Engineer: The target is a C-type lectin domain-containing protein from Portuninae.

Target sequence: MTGFGLLSFLGTLAMVVATDVNSSNTECHSPFTEVAGRCLHIEVATTGSWHNMRKLCQDLGGDLVNLSDLQFYGDLILYIKSLHLPNVHLWIGATDEAMEGIWMWTDGTPVRMGTPYWANYKDNVQMPAGGENQNCAMLDINMHYYFNDYGCSSPDISPICEKYHEKL

Starting minibinder: MSEEKKELLEAIEEYLETGGSEEAEKKVFEKRRKIKIDDLSDEEIDEYAKSLSKFYKEHEKRKEKEEEEE

Predicted starting complex, target first:
């Protein structure tokens, strides 16, 4: 049983060298940090309405986070739990203000309406239940960070900001 | 400028001057809790965002130094 040591050495050396060189090109600029390959910032000390939180994210160089990618959403929830944040809800970049019942991300793409995204008291598969008075989406800390529709003017919610990589 | 925003900007300046001391960092966090973003004008939000960017940039520099020094 003497072959294992040789393969172990080669794998370890190659991984270290390649990783160090490529990591110098990571593009998450402060205050954004890398989370599962994307650049995020959770501004937990600031709360406010959805629109003002969106403006804050934009002033920081990004926008409210897009969670259309289910695997990224799952990775984000694990990350958020690891931070042991205060008990706050978190604004995300989805709204149906333009047309009630038609939920769109801030980049103009449609929000998938199936489970497991949306918290729903009566139906875990279906659309948000709040109607015309709850037109903005948040991660609901009381529902394990599932999506919940909420009033866009609600003042006690912090934003998750995301920055796309930019070439300058 | 709102009084809460003025107090936060002063706390951030103290943090930068002390090289990111733990006591100054705590004060910045406590003053940020008082900010009601919805009471700020668009221009005041712009200024707030710039001040946060300075704070976070220095905070990350400090954390990088701590990791190198162990």
């Amino acid at each position: 049983m003497t072959g294992f040591g040789l393969l172990s050495f080669l794998g370890t050396l190659a991984m270290v060298v390649a990783t160090d060189v490529n990591s110098s090109n990571t593009e998450c600029h402060s205050p954004f940090t890398e989370v599962a390959g994307r650049c995020l910032h959770i501004e937990v000390a600031t709360t406010g309405s959805w629109h003002n939180m969106r403006k804050l994210c934009q002033d920081l160089g990004g926008d409210l986070v897009n969670l259309s990618d289910l695997q990224f959403y799952g990775d984000l929830i694990l990350y958020i739990k690891s931070l042991h944040l205060p008990n706050v809800h978190l604004w995300i970049g989805a709204t149906d203000e333009a047309m009630e019942g038609i939920w769109m991300w801030t980049d103009g793409t449609p929000v998938r309406m199936g489970t497991p995204y949306w918290a729903n008291y009566k139906d875990n598969v279906q659309m948000p239940a709040g109607g015309e008075n709850q037109n903005c989406a948040m991660l609901d800390i009381n529902m394990h960070y599932y999506f919940n529709d909420y009033g866009c003017s609600s003042p006690d919610i912090s934003p998750i900001c995301e920055k796309y990589h930019e070439k300058l | 400028m709102s009084e809460e925003k003025k107090e936060l900007l002063e706390a951030i300046e103290e943090y930068l001057e002390t090289g990111g001391s733990e006591e100054a960092e705590k004060k910045v966090f406590e003053k940020r809790r008082k900010i009601k973003i919805d009471d700020l004008s668009d221009e005041e939000i712009d200024e707030y965002a710039k001040s946060l960017s300075k704070f976070y940039k220095e905070h990350e520099k400090r954390k990088e130094k701590e990791e190198e020094e162990e």

Analyst: Every structure and binding outcome here is a computer prediction, not a measurement.

Engineer: The first round changes the binder's D to Y at position 38 and Y to H at position 56. D38 hydrogen-bonds to target S49 and N52, while Y56 lies against target P31, H41 and E43, hydrogen-bonding to E43. Does the variant retain less affinity?

Analyst: Yes, far less is predicted, and no reliable pose emerges. Two hydrogen-bonding sites change together, so either could be responsible.

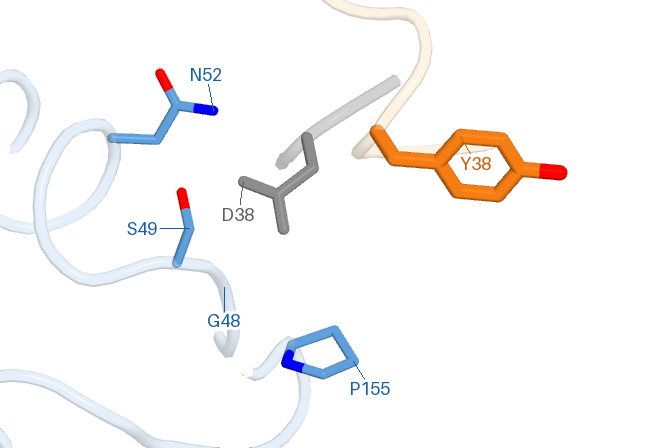
D to Y at position 38 near target G48, S49 and N52, with the old side chain gray, the new one orange and target residues blue. Throughout, dashed lines are the polar contacts of just the one model drawn; the text goes by what most predictions agree on, which may be fewer bonds.

Engineer: Next come I to E at position 35, D to E at 38, D to R at 46 and L to E at 52. I35 has no steady contact, D38 holds target S49 and N52, D46 forms a salt bridge with target K55, and L52 touches target E43 and L56. Would this mature affinity?

Analyst: No, predicted affinity erodes sharply, with no dependable pose. A glutamate beside target E43 could be repelled, though that is only one suspect.

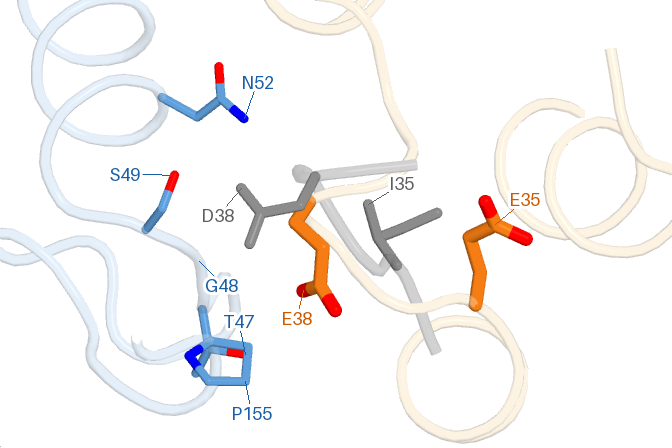
D to E at position 38 and I to E at 35, with target G48, S49 and N52.

Engineer: What consequence do I to T at position 12 and D to K at 46 have? I12 makes no steady contact. D46 pairs with target K55 but also sits near target D59.

Analyst: Predicted binding becomes stronger, so this is the new parent, the design that later edits build on. T12 touches target A45 and K46 meets target D59, while binder I45 and A49 gain target L56 and L60 respectively. Removing repulsion from D59 may outweigh losing the salt bridge, but neither edit is tested alone.

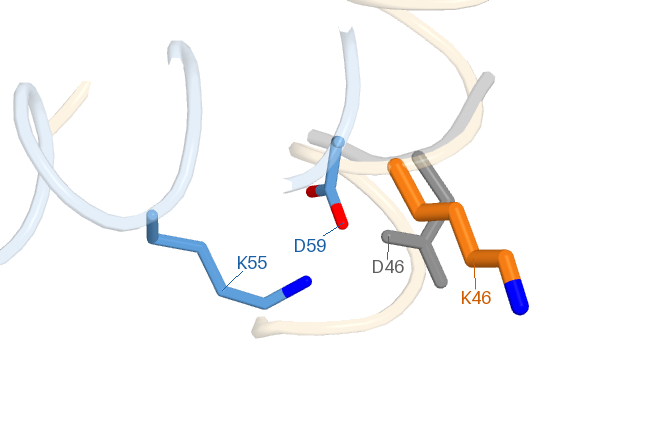
D to K at position 46, with target K55 and D59.

Engineer: Take V to L at position 28, R to K at 32, L to M at 52 and E to L at 64. V28 touches target A45, R32 runs along target V44 to T47, L52 meets target E43 and L56, and E64 is uninvolved. These would impair recognition: true?

Analyst: True, severely in the prediction, and the binder has no settled position. Even conservative swaps alter side-chain shape, which may matter when several contacts change together.

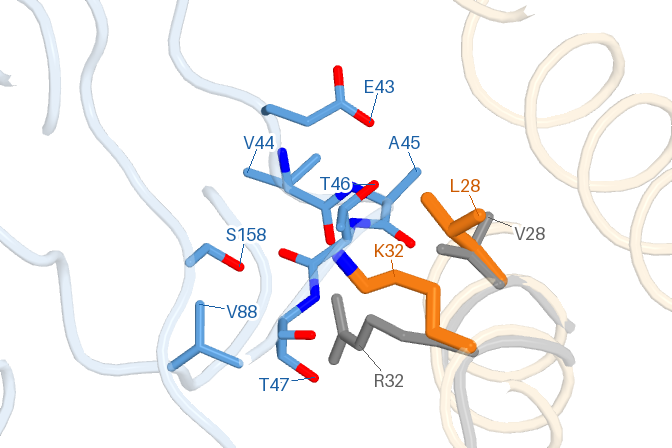
R to K at position 32 and V to L at 28, with target V44, A45 and T46.

Engineer: Now L to R at position 8, A to L at 49, L to F at 52 and K to L at 57. L8 touches target A45, A49 target D59 and L60, and L52 target E43 and L56. K57 grazes target S30. Is this an improvement?

Analyst: No, it is a large predicted step backward, without a trustworthy pose. Bulkier residues at 49 and 52 might crowd the target's helix.

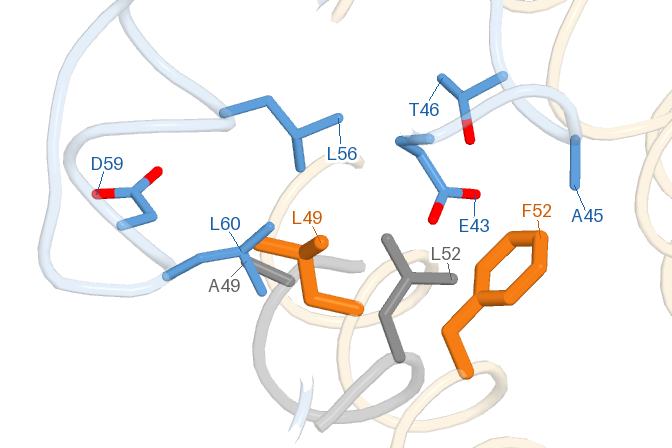
L to F at position 52 and A to L at 49, with target E43, L56 and L60.

Engineer: Consider E to D at position 25, D to N at 38, D to E at 42 and I to V at 45. On the target, E25 touches P86, D38 holds S49 and N52, D42 meets K55, and I45 covers N52, K55 and L56. Keep or toss?

Analyst: Toss. Modelled binding worsens greatly and the placement is uncertain. Asparagine lacks aspartate's charge and valine offers less packing surface, so either may contribute.

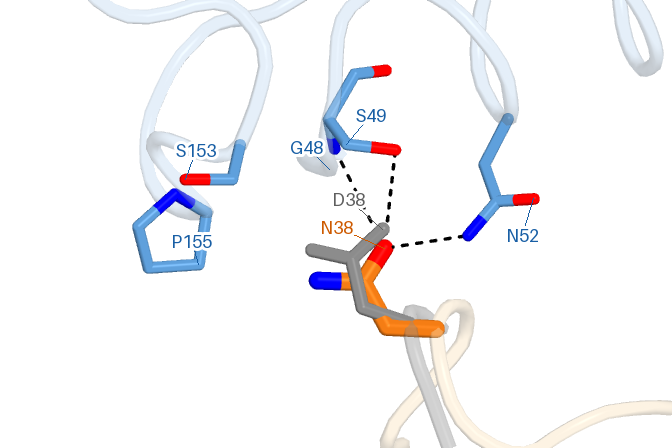
D to N at position 38, with target G48, S49 and N52.

Engineer: Then E to S at position 25, R to N at 32, D to S at 38 and D to E at 42. The old residues contact the target at P86, V44 to T47, G48 to N52, and K55, respectively. Does this retain less affinity?

Analyst: Yes, much less is expected. N32 hydrogen-bonds to target A45 and T47, and S25 and E42 keep their partners. S38, however, loses target G48 and S49, leaving only its backbone bond to N52. New hydrogen bonds apparently cannot make up for that lost anchor.

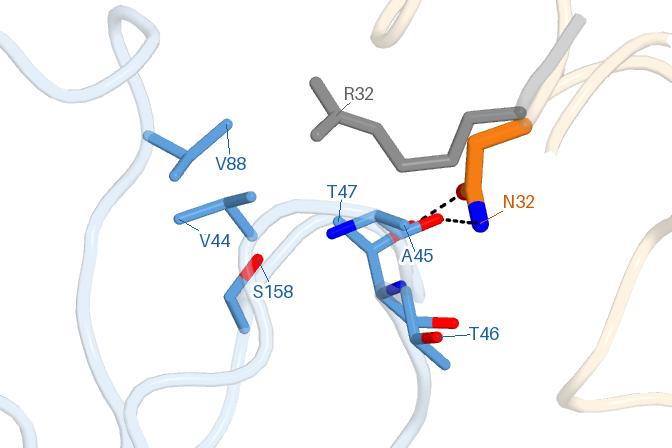
R to N at position 32, with target A45, T46 and T47.

Engineer: Would V to T at position 28, S to A at 53 and Y to Q at 56 mature affinity? V28 touches target A45, S53 brushes target P31 and L60, and Y56 rests on target P31, H41 and E43.

Analyst: No, computed affinity erodes heavily, and no clear pose forms. Glutamine can hydrogen-bond but has no ring to lay against proline and histidine, which may be the problem.

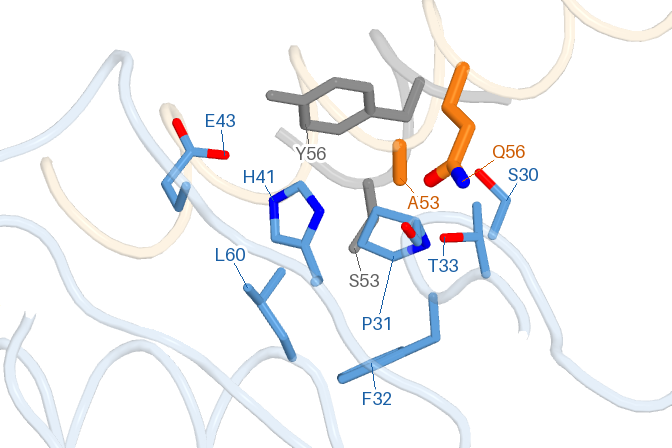
Y to Q at position 56 and S to A at 53, with target P31, H41 and E43.

Engineer: What follows from L to A at position 52 and Y to S at 56? Both old residues touch target E43, with L52 also reaching target L56, and Y56 target P31 and H41.

Analyst: Predicted binding becomes much weaker, with no convincing placement. Shrinking two side chains on neighboring helical turns probably strips away much of one contact patch.

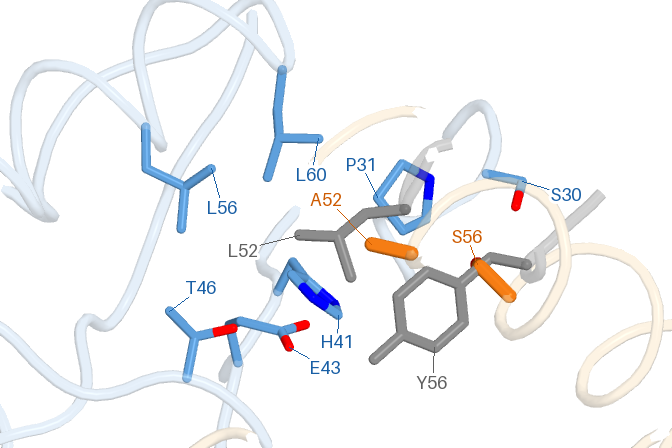
Y to S at position 56 and L to A at 52, with target P31, E43 and L56.

Engineer: Next, A to G at position 24 and I to V at 37. A24 has no steady partner, and I37, in a loop, touches target T46 and M53. These would impair recognition: true?

Analyst: Not true. Predicted recognition improves, and both edits enter the parent. The pose shifts: V37 keeps only M53, binder R32 gains a salt bridge with target E43, and the binder's first helix lets go of target A45 and P86. The smaller residue may let the binder settle differently, though G24 could also contribute.

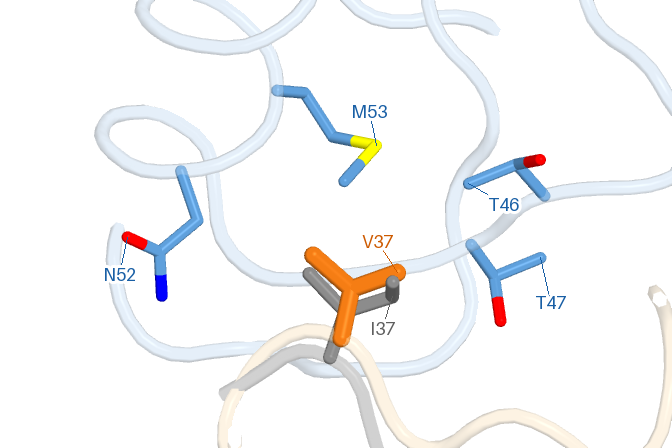
I to V at position 37, with target T46 and M53.

Engineer: Are S to I at position 53, E to A at 67 and E to Q at 70 an improvement? S53 only skims target S30, P31 and L60, and neither glutamate has a steady contact.

Analyst: Yes, a predicted improvement, and all three carry forward. I53 and binder L52 now pack against target L60, and binder E60 gains contact with target S30. A nonpolar side chain beside leucine is the likeliest explanation, although the tail also loses negative charge.

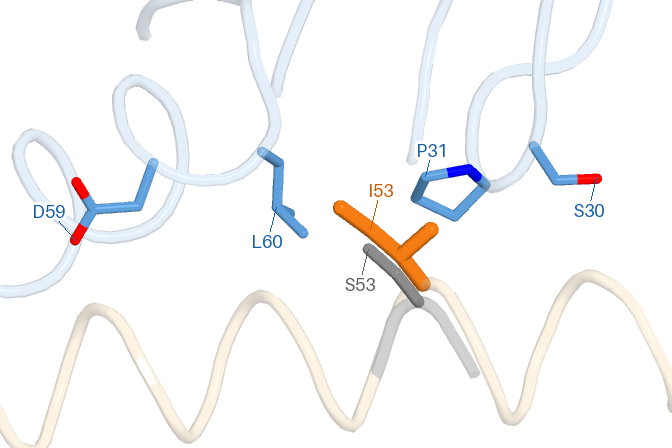
S to I at position 53, with target P31 and L60.

Engineer: Now F to N at position 29, R to H at 33 and V to M at 37. F29 grazes target A45, R33 rests on it, and V37 touches target M53. Keep or toss?

Analyst: Toss, since predicted binding worsens greatly. The pose moves, and M37 reaches target T46 as well as M53, but N29 and H33 have no steady contact. Losing their hold on A45, or adding length at 37, may be the cost.

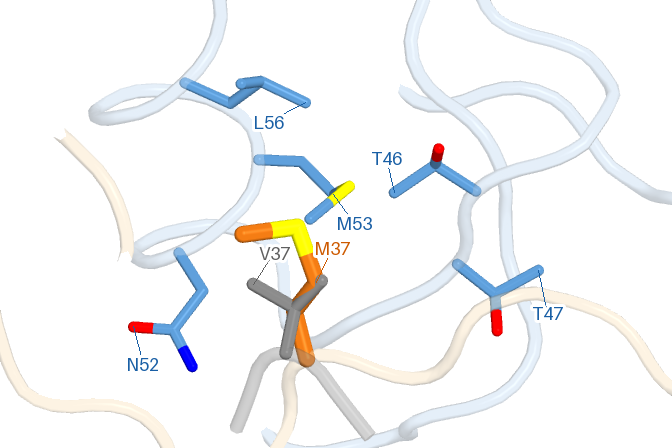
V to M at position 37, with target T46 and M53.

Engineer: With E to Q at position 58 and K to R at 65, where neither old residue steadily touches the target, is less affinity retained?

Analyst: No, predicted affinity is about the same, and the parent stays. The new residues make no steady contact either, which probably explains it.

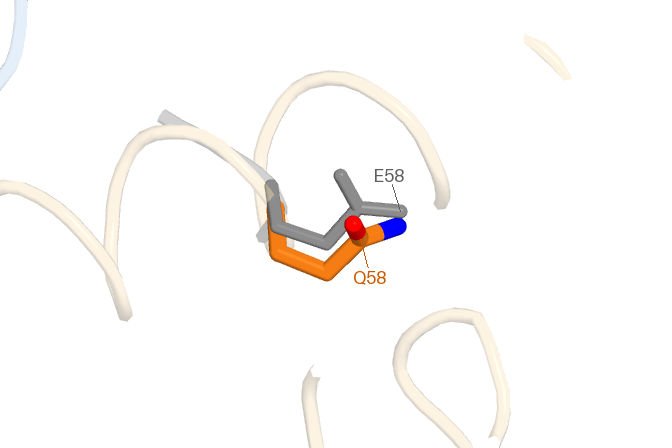
E to Q at position 58, with no target residue close enough to draw.

Engineer: Would A to V at position 49, L to I at 52 and E to G at 60 mature affinity? A49 touches target D59 and L60, L52 touches target E43, L56 and L60, and E60 hydrogen-bonds to target S30.

Analyst: No, modelled affinity falls steeply. V49 adds target L56, but I52 keeps only E43 and G60 loses S30. Binder I45 and K46 also lose target L56 and D59. The larger residue at 49 may disturb how the helix sits.

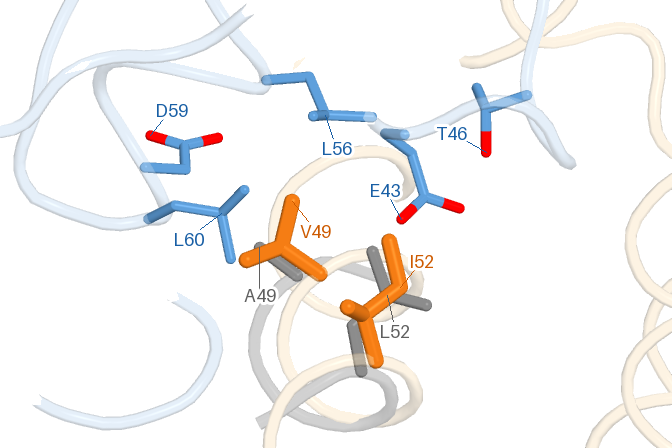
L to I at position 52 and A to V at 49, with target E43, L56 and L60.

Engineer: What do R to E at position 32, V to L at 37, E to H at 60 and E to D at 64 do? R32 pairs with target E43, V37 touches target M53, E60 bonds to target S30, and E64 has no steady partner.

Analyst: Binding is predicted to become far weaker, and the pose is unresolved. Reversing the charge near E43 plausibly turns attraction into repulsion, though other contacts change too.

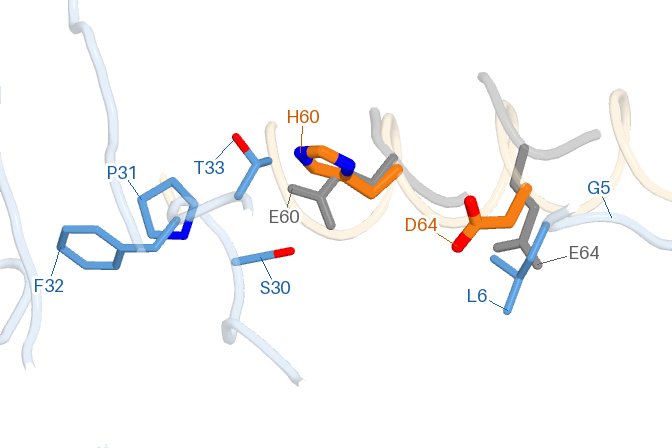
E to H at position 60 and E to D at 64, with target S30 and P31.

Engineer: Take E to D at position 25, R to M at 32, K to R at 57 and E to Q at 58. R32 pairs with target E43 and touches target A45, K57 brushes target S30, and the glutamates lack steady contacts. These would impair recognition: true?

Analyst: Not true. Predicted recognition improves, making this the parent. The pose shifts, M32 keeps A45 without the salt bridge, R57 still only brushes S30, and binder L52 leaves target L60. Methionine may suit the small nonpolar A45, but the contacts don't explain the gain.

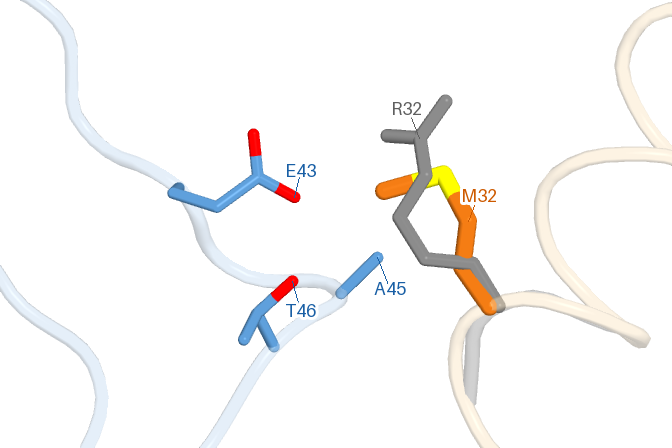
R to M at position 32, with target E43, A45 and T46.

Engineer: Are D to N at position 42, Y to H at 48 and L to I at 52 an improvement? D42 touches target K55, Y48 hydrogen-bonds to target T46 and covers target L56, and L52 touches target E43.

Analyst: No, it's a predicted step backward. N42 keeps K55 and I52 spreads onto target P31, L56 and L60, but H48 hardly reaches its partners and binder Y56 loses E43. The two tyrosines' hydrogen bonds seem to matter more than the added packing.

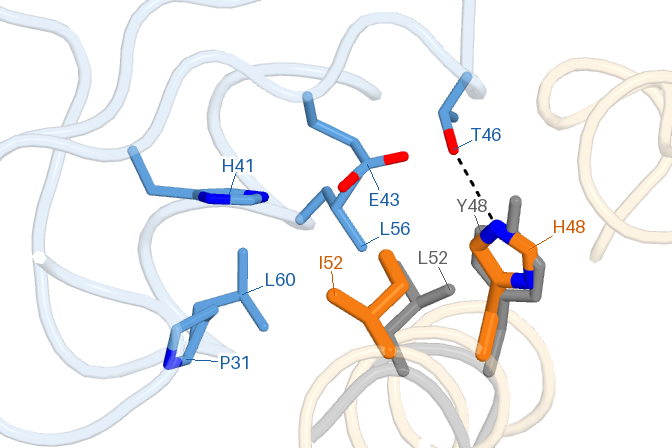
L to I at position 52 and Y to H at 48, with target E43, T46 and L56.

Engineer: Then R to Y at position 33 and A to L at 67. R33 rests on target A45, and A67 has no steady contact. Keep or toss?

Analyst: Toss. Computed binding worsens badly, with no credible pose. A rigid ring may fit beside A45 less well than flexible arginine.

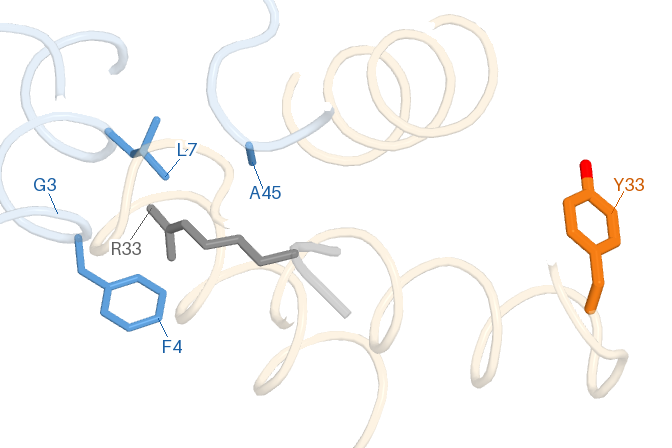
R to Y at position 33, with target F4, L7 and A45.

Engineer: With F to L at position 29 and E to F at 30, is less affinity retained? F29 just grazes target A45, and E30 has no steady partner.

Analyst: Yes, far less is predicted, and no stable placement appears. Such faint contacts don't explain a loss that large.

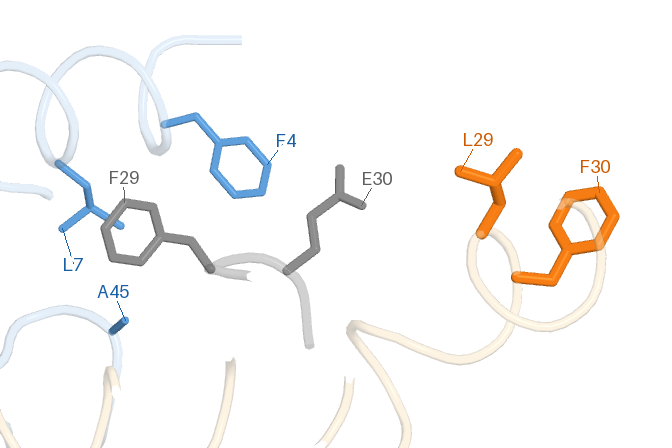
F to L at position 29 and E to F at 30, with target F4, L7 and A45.

Engineer: Which design is best overall?

Analyst: The parent formed when M32 came in. It has a confidently modelled interface and is predicted to bind far better than the start.

Its sequence: MSEEKKELLEATEEYLETGGSEEGDKKVFEKMRKIKVDDLSDEEIKEYAKSLIKFYRQHEKRKEKEAEEQ

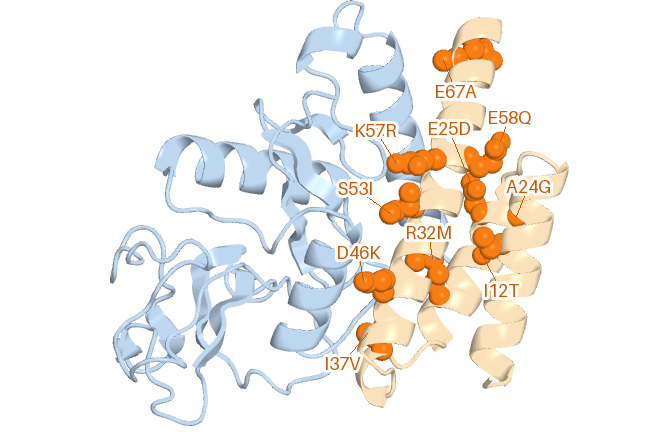
The final complex, with the target pale blue, the binder pale orange and side chains that differ from the start as orange spheres.

Engineer: So what does this target want from a binder?

Analyst: The predictions favor a helix laid along target K55 to L60, using the binder's nonpolar I45, small A49 and nonpolar I53, with D42 beside target K55 and lysine at 46 beside target D59. They favor leucine at 52 and tyrosines at 48 and 56, which both pack and hydrogen-bond, to target T46 and E43 respectively. Binder E60 adds a bond to target S30.

In the binder's loop, they favor aspartate at 38 for target S49 and N52, and compact valine at 37 for target M53. Binder M32 and R33 cover target A45.

They disfavor replacing the binder's D38, L52 or either tyrosine, enlarging 37 or 49, and placing negative charge near target E43 or D59. Since every round combines edits, these preferences for individual positions remain inferences.